# Designing a minibinder against a Pandoraea antirepressor domain protein

The target is the antirepressor protein C-terminal domain-containing protein from Pandoraea faecigallinarum.

Target sequence: MRFRERAEQGEAIGPQQTHMLRAFTRLADTTGTLCIRDAANVLVVRPLELTAYLESQGWIYPHGDEWRANQERITSGLLTQREIPVRLEGRGRTQVRISQKGITKLAQAFECLAAA

Starting binder sequence: MSEKEEKLESYKILKEFIKVGEKLAEQAKKTGDKDFLKVIIRIHERGAKFIGEEYGFKKLLEVLEKNKDSEELLEKLAEVVEKGIKKLEEEQ

Modelled complex:
Amino acid sequence: MRFRERAEQGEAIGPQQTHMLRAFTRLADTTGTLCIRDAANVLVVRPLELTAYLESQGWIYPHGDEWRANQERITSGLLTQREIPVRLEGRGRTQVRISQKGITKLAQAFECLAAA
Amino acid sequence: MSEKEEKLESYKILKEFIKVGEKLAEQAKKTGDKDFLKVIIRIHERGAKFIGEEYGFKKLLEVLEKNKDSEELLEKLAEVVEKGIKKLEEEQ
Repeated sequence: MRFRERAEQGEAIGPQQTHMLRAFTRLADTTGTLCIRDAANVLVVRPLELTAYLESQGWIYPHGDEWRANQERITSGLLTQREIPVRLEGRGRTQVRISQKGITKLAQAFECLAAA
Repeated sequence: MSEKEEKLESYKILKEFIKVGEKLAEQAKKTGDKDFLKVIIRIHERGAKFIGEEYGFKKLLEVLEKNKDSEELLEKLAEVVEKGIKKLEEEQ
């Protein structure tokens, strides 16, 4: 009775509710911010579509092999930028995070685009 | 996993989802952030609809339809989910 587990390892049964719950829980914790992937899960959009939208609207810009938040979006409270601690390899990294205010603006924008 | 166990697990996940939403909704009410409150409600509509359609939770779907965009949605969802959990745990 193990055929189902093999199919599940093939990603047929996505824990989509689990991804959404995890992301939503992080939005409610004390920091109240999400990385881009978690924001995409909450907004129910593809991560690549969200990233492209953020770049097109001037929220983020590419810097090397990572994304950076535009300062104006940080100042307005839509984004923050978190430094990821340096490990044994000595490389520091930055991560764009989206605030509750940012999630609100994005949700409104996607509803406007979806209105026919 | 049996169909009953899958349904019960799904209701339990949704119950936690609603608990988190209630916390965020209370925060939004305290700060007067009506736009964020609307976003919380719509996120729950999407999540509950997904679960309800996936597992055939007819009562859940009825609550969603009757309370679309309502500030009372989270309360109504919490009620029907709790009843669904109790019913599944008590079935023979």

Every structure and every change in binding described here is a computed prediction, not a measurement.

## Candidate 1: Phe50Asn

What happens when Phe50, in the binder's second helix, becomes a small, polar asparagine?

Prediction: Binding is weaker than for the starting design. Phe50 rests against target Gln16 and Gln17, whereas the candidate cannot be placed on the target with confidence. Losing the ring's broad nonpolar surface is a plausible cause. The starting design remains the running best.

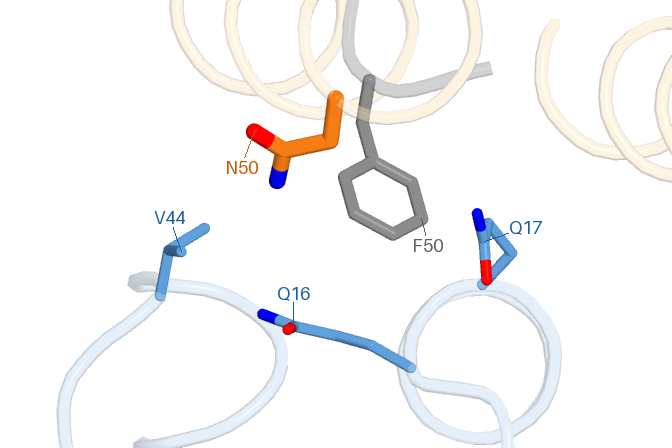
Phe50Asn, with the old side chain in gray, the new one in orange, and target Gln16, Gln17 and Val44 in blue. Dashes in these pictures mark polar contacts in a single prediction; the description keeps to bonds found in a majority of the models.

## Candidate 2: Val39Arg

How does a long, charged arginine fare in place of Val39 in the binder's second helix?

Prediction: Affinity decreases sharply. Valine sits against Thr104 and Ala107 on a target helix, and with arginine no reliable bound arrangement emerges. The site may lack room for so long a side chain. The mutation is dropped.

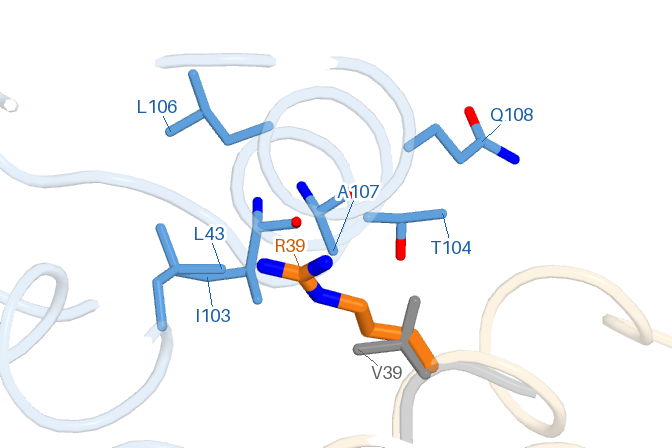
Val39Arg laid onto the earlier design's pose, with target residues including Ile103, Thr104 and Ala107.

## Candidate 3: Val39Ala

What if the same valine becomes alanine?

Prediction: Binding is improved. Alanine keeps the contact with target Thr104 and gives up Ala107. Elsewhere, binder Phe50 reaches target Val44 and binder Tyr55 hydrogen-bonds to target Gln17, while binder Phe36 leaves target Leu27. The smaller side chain may let the helix settle more favorably along the target. Val39Ala is carried forward in the new running best.

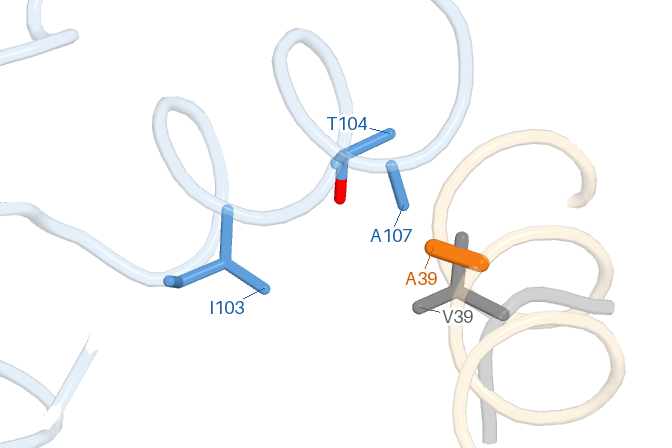
Val39Ala with target Ile103, Thr104 and Ala107.

## Candidate 4: Phe17Ala

What is the effect of alanine in place of Phe17 in the binder's first helix?

Prediction: This candidate is expected to bind far more weakly than the running best. The ring lies against target Met20 and Phe24, but alanine only grazes target Leu21 and Phe24. Binder Leu24 also loses touch with target Phe24. A methyl group probably leaves this hydrophobic patch poorly covered, and Phe17 stays.

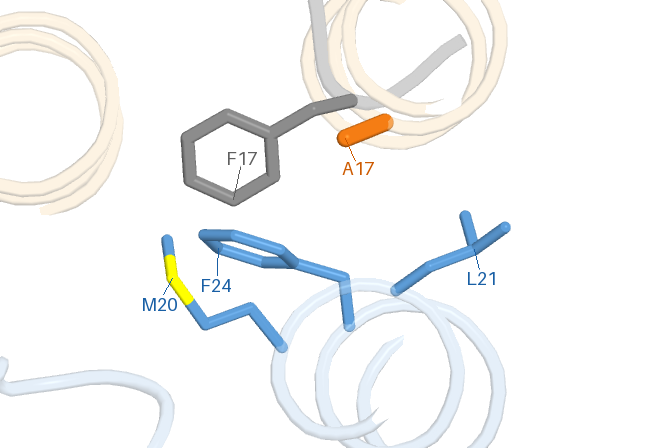
Phe17Ala with target Met20, Leu21 and Phe24.

## Candidate 5: Phe50Leu

How does leucine compare with phenylalanine at binder position 50?

Prediction: Binding is essentially unchanged. Phe50 presses against target Gln16 and Val44, which leucine only brushes. Unlike asparagine, leucine is hydrophobic, which may be enough here despite the lighter contact. The running best keeps Phe50.

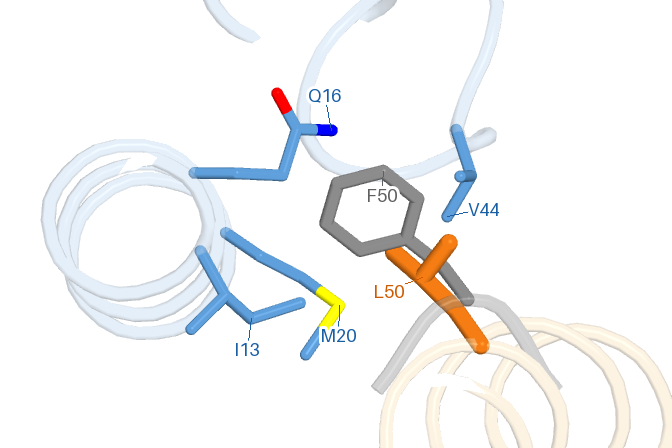
Phe50Leu with target Ile13, Gln16, Met20 and Val44.

## Candidate 6: Ala39His

What follows when binder Ala39 becomes histidine?

Prediction: Binding is greatly reduced. Alanine fits against target Thr104, while the histidine candidate has no dependable placement. Together with the arginine and valine results, this suggests a tight space that favors a small side chain. Ala39 stays.

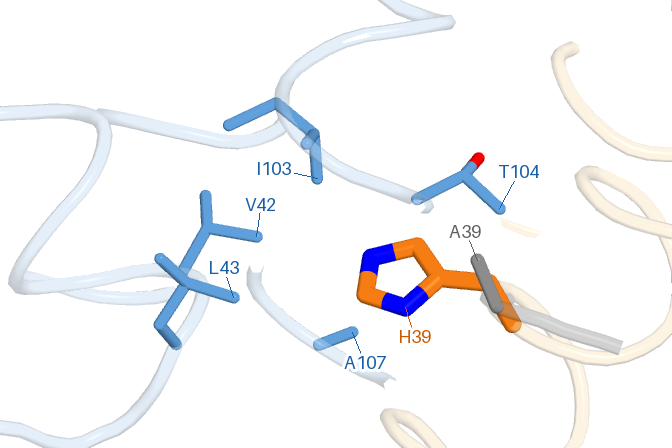
Ala39His with target Val42, Leu43, Ile103, Thr104 and Ala107.

## Candidate 7: Arg46Gln

What does a neutral glutamine do in place of Arg46 in the binder's second helix?

Prediction: Affinity decreases steeply. Arginine hydrogen-bonds to the backbone of target Leu43 and Val44, leans on Val44, and forms a salt bridge with target Glu111. Glutamine retains only the packing against Val44. It probably lacks the reach for those backbone bonds, and it has no charge to pair with glutamate. Arg46 is kept.

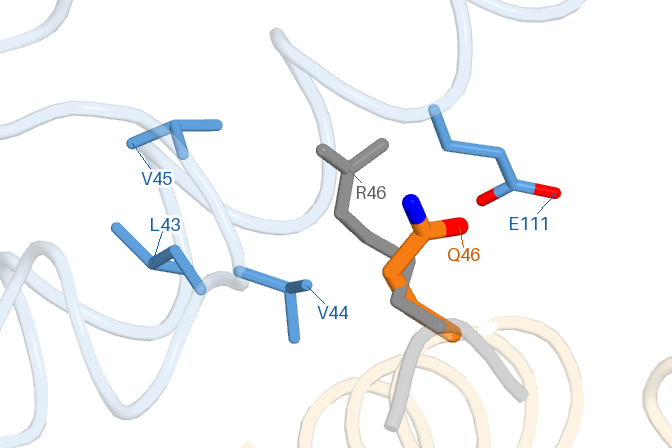
Arg46Gln with target Leu43, Val44, Val45 and Glu111.

## Candidate 8: Leu24Phe

How does the binder respond when Leu24, in its first helix, becomes phenylalanine?

Prediction: Binding is weaker. Leucine touches target Phe24 and Ala28. The new ring keeps these and adds target Leu27, while binder Ile40 gains contact with target Phe24. The contacts do not explain the decline, so more packing need not mean stronger predicted binding. The binder keeps Leu24.

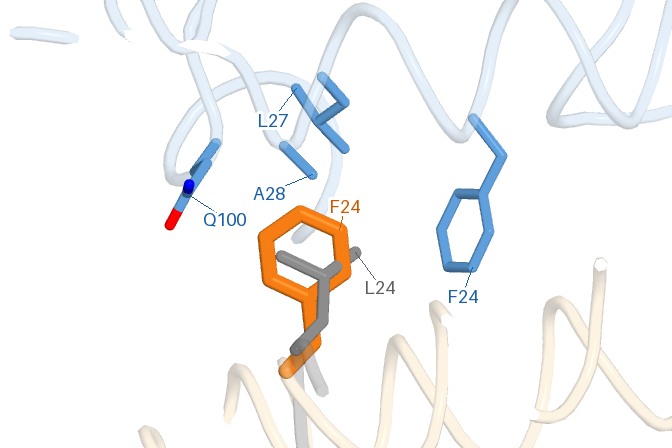
Binder Leu24Phe with target Phe24, Leu27, Ala28 and Gln100.

## Candidate 9: Glu3Pro

What happens with proline in place of Glu3, at the start of the binder's first helix?

Prediction: Affinity stays about the same. Neither residue makes a lasting contact with the target. Proline is often tolerated in a helix's first turn, which may be why it has little effect. The mutation is not carried forward.

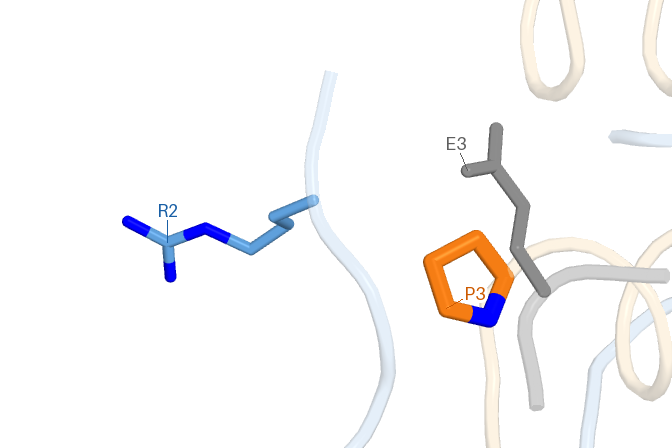
Glu3Pro with target Arg2.

## Candidate 10: Ile43Tyr

How does tyrosine fare in place of Ile43 in the binder's second helix?

Prediction: Binding is much weaker. Isoleucine nestles against target Phe24 and Val42, and the tyrosine candidate yields no trustworthy complex. This nonpolar site may be unable to fit a larger, rigid ring or satisfy its hydroxyl group. Ile43 stays.

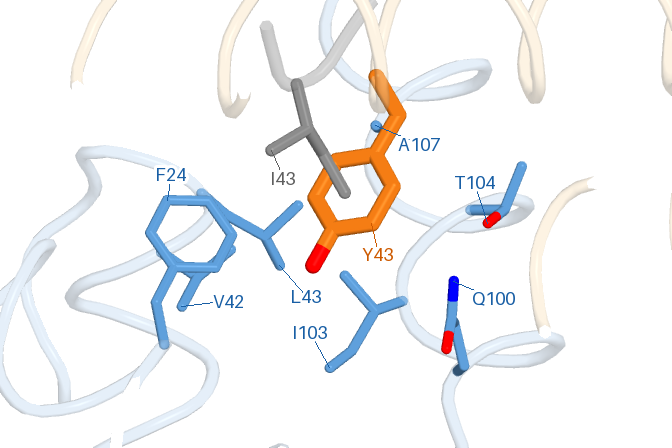
Ile43Tyr with target residues including Phe24, Val42, Leu43 and Ile103.

## Candidate 11: Gly47Gln

What if Gly47, in the binder's second helix, becomes glutamine?

Prediction: This candidate is expected to bind far more tightly. Glycine scarcely reaches target Met20 and Val44. Glutamine packs against them and hydrogen-bonds to the backbone of target Asn41 and Val42. It appears to fill an empty space while offering its amide to the target's main chain.

Binder Phe50 also gains contact with target Ile13 and Met20, and target Gln17 trades a hydrogen bond with binder Tyr55 for one with the backbone of binder Ser10. Gly47Gln joins Val39Ala in the running best.

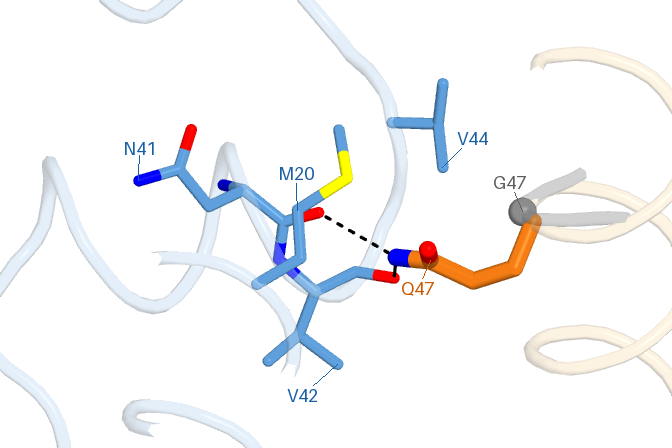
Gly47Gln with target Met20, Asn41, Val42 and Val44.

## Candidate 12: Phe17Ala

What does alanine at binder position 17 do now that Gln47 is present?

Prediction: Binding is reduced relative to the new running best. The ring's packing against target Met20, Leu21 and Phe24 fades to glancing contact. Binder Ser10 loses its backbone bond to target Gln17, binder Gln47 its bond to target Asn41, and binder Phe50 its contact with target Met20, though binder Leu24 gains target Leu27. Phe17 seems to anchor the interface in either background, and it stays.

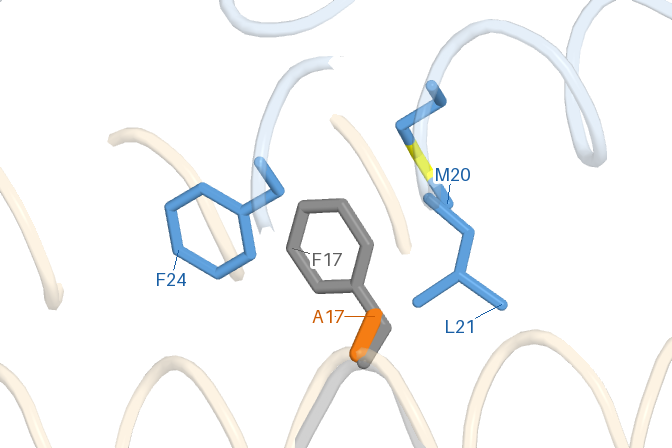
Phe17Ala beside target Met20, Leu21 and Phe24.

## Candidate 13: Ile51Phe

What is the effect of phenylalanine in place of Ile51 in the binder's second helix?

Prediction: Binding is about unchanged. The ring keeps isoleucine's contact with target Gln17 and adds target Met20. However, binder Ser10 no longer hydrogen-bonds to target Gln17, and binder Phe17 leaves target Leu21. The gain and losses may cancel. The running best keeps Ile51.

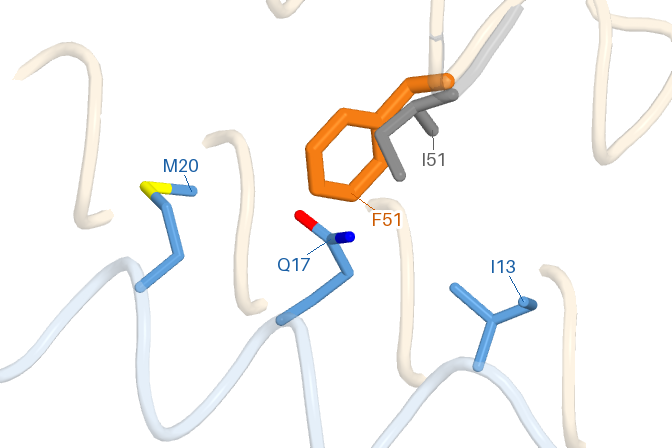
Ile51Phe with target Ile13, Gln17 and Met20.

## Candidate 14: Gly21Trp

What follows when Gly21, in the binder's first helix, becomes tryptophan?

Prediction: Affinity decreases greatly. Tryptophan lies against target Phe24, which glycine hardly meets, and binder Val20, Lys23 and Leu24 pick up target Thr25, Ala28 and Leu27, respectively. Yet binder His44 loses target Phe24, binder Gln47 its bond to target Asn41, and binder Ser10 its backbone bond to target Gln17. The bulky ring may act as a wedge that shifts the binder. Gly21 stays.

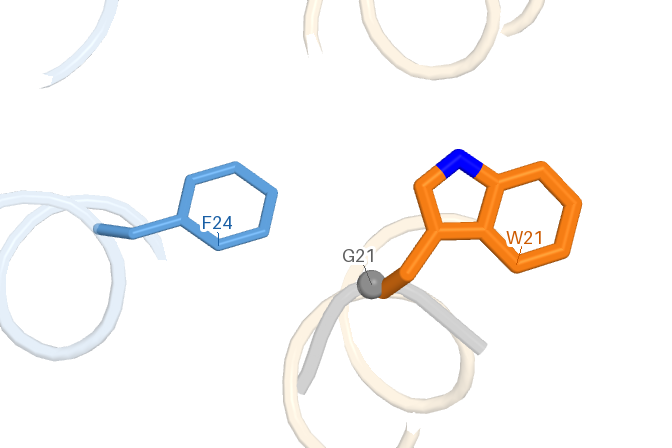
Gly21Trp with target Phe24.

## Candidate 15: Phe50Met

How does a flexible methionine compare with binder Phe50?

Prediction: Binding is weaker. The ring now spans target Ile13, Gln16, Met20 and Val44. Methionine keeps only Met20 of these and adds target Phe3. Although nonpolar, its slender chain probably covers the patch less well. The mutation is dropped.

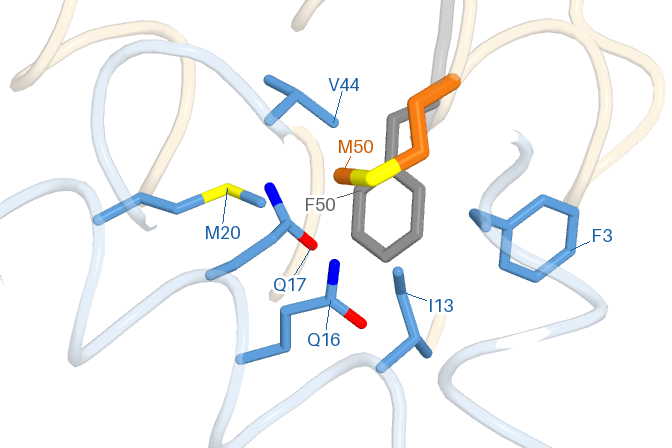
Phe50Met with target Phe3, Ile13, Gln16, Gln17, Met20 and Val44.

## Candidate 16: Arg46Met

What happens when binder Arg46 becomes methionine?

Prediction: Affinity decreases. Methionine rests on target Leu43, but gives up arginine's packing against target Val44 and its hydrogen bonds to the Leu43 and Val44 backbone. As with glutamine, the missing bonds are a likely cause. Arg46 remains.

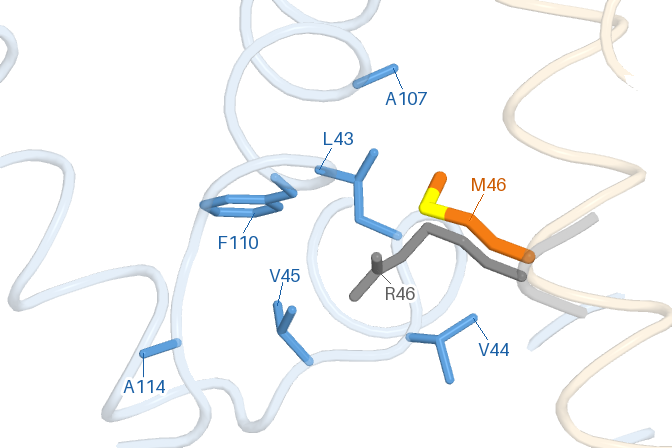
Arg46Met with target residues including Leu43, Val44, Val45 and Phe110.

## Candidate 17: Phe50Asp

What does a negatively charged aspartate do at binder position 50?

Prediction: Binding is sharply reduced. Packing against target Ile13, Gln16, Met20 and Val44 gives way to a faint touch on target Arg4. Binder Arg46 loses its bond to the backbone of target Val44, and binder Gln47 its bonds to target Asn41 and Val42, while binder Leu24 gains target Leu27. A short, charged group on this largely nonpolar patch seems to unsettle its neighbors too. Phe50 stays.

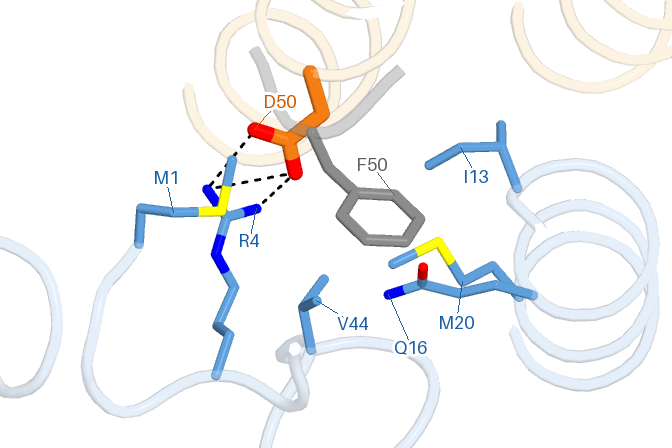
Phe50Asp with target Met1, Arg4, Ile13, Gln16, Met20 and Val44.

## Candidate 18: Arg46Ile

How does a branched isoleucine fare in place of binder Arg46?

Prediction: This candidate is expected to bind more weakly. Isoleucine still meets target Val44, but its side chain cannot hydrogen-bond to the backbone of target Leu43 or Val44. Every replacement tried here loses that bonding, suggesting that packing alone cannot stand in for it. The mutation is dropped.

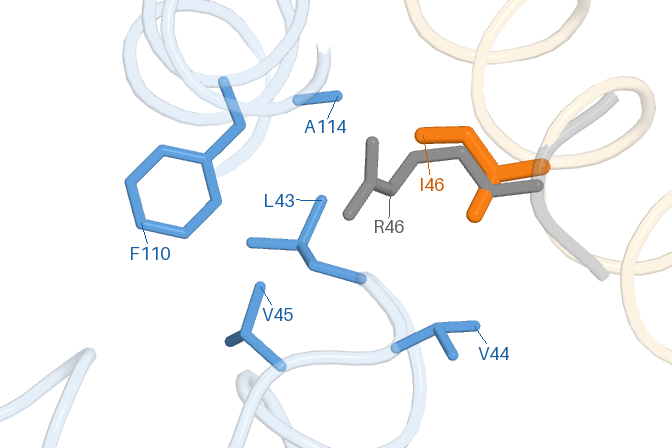
Arg46Ile with target Leu43, Val44, Val45, Phe110 and Ala114.

## The final design: Val39Ala and Gly47Gln

The best design overall carries Val39Ala and Gly47Gln. It is predicted to bind far more tightly than the starting design, with a confidently modelled interface.

Final binder sequence: MSEKEEKLESYKILKEFIKVGEKLAEQAKKTGDKDFLKAIIRIHERQAKFIGEEYGFKKLLEVLEKNKDSEELLEKLAEVVEKGIKKLEEEQ

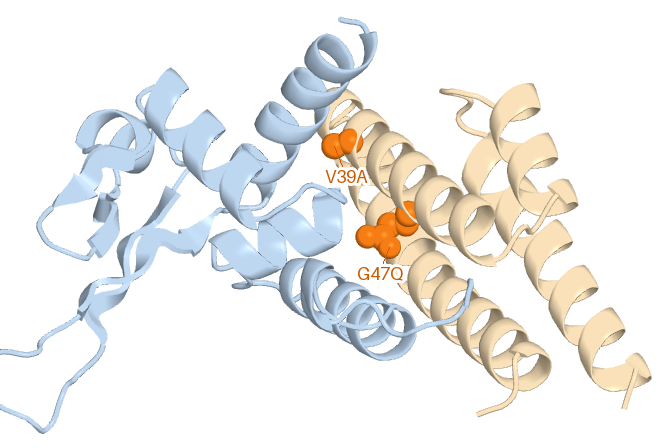
The final complex, with the target in pale blue, the binder in pale orange, and the side chains from Val39Ala and Gly47Gln as orange spheres.

## What this target wants from a binder

The predictions favor a hydrophobic center. Binder Phe17 covers target Met20, Leu21 and Phe24, and binder Ile43 fits against target Phe24, Val42 and Leu43. Binder position 50 favors a bulky nonpolar residue: leucine matches phenylalanine before Gln47 is introduced, while asparagine, methionine and aspartate each reduce predicted binding.

They also favor long side chains that hydrogen-bond to the target's backbone from Asn41 to Val44, with arginine at binder position 46 and glutamine at 47.

At binder position 39, a small alanine is preferred, and arginine and histidine are best avoided. The predictions likewise disfavor tryptophan at binder position 21, phenylalanine at 24 and tyrosine at 43, all of which bring extra aromatic bulk to the surface facing target Phe24.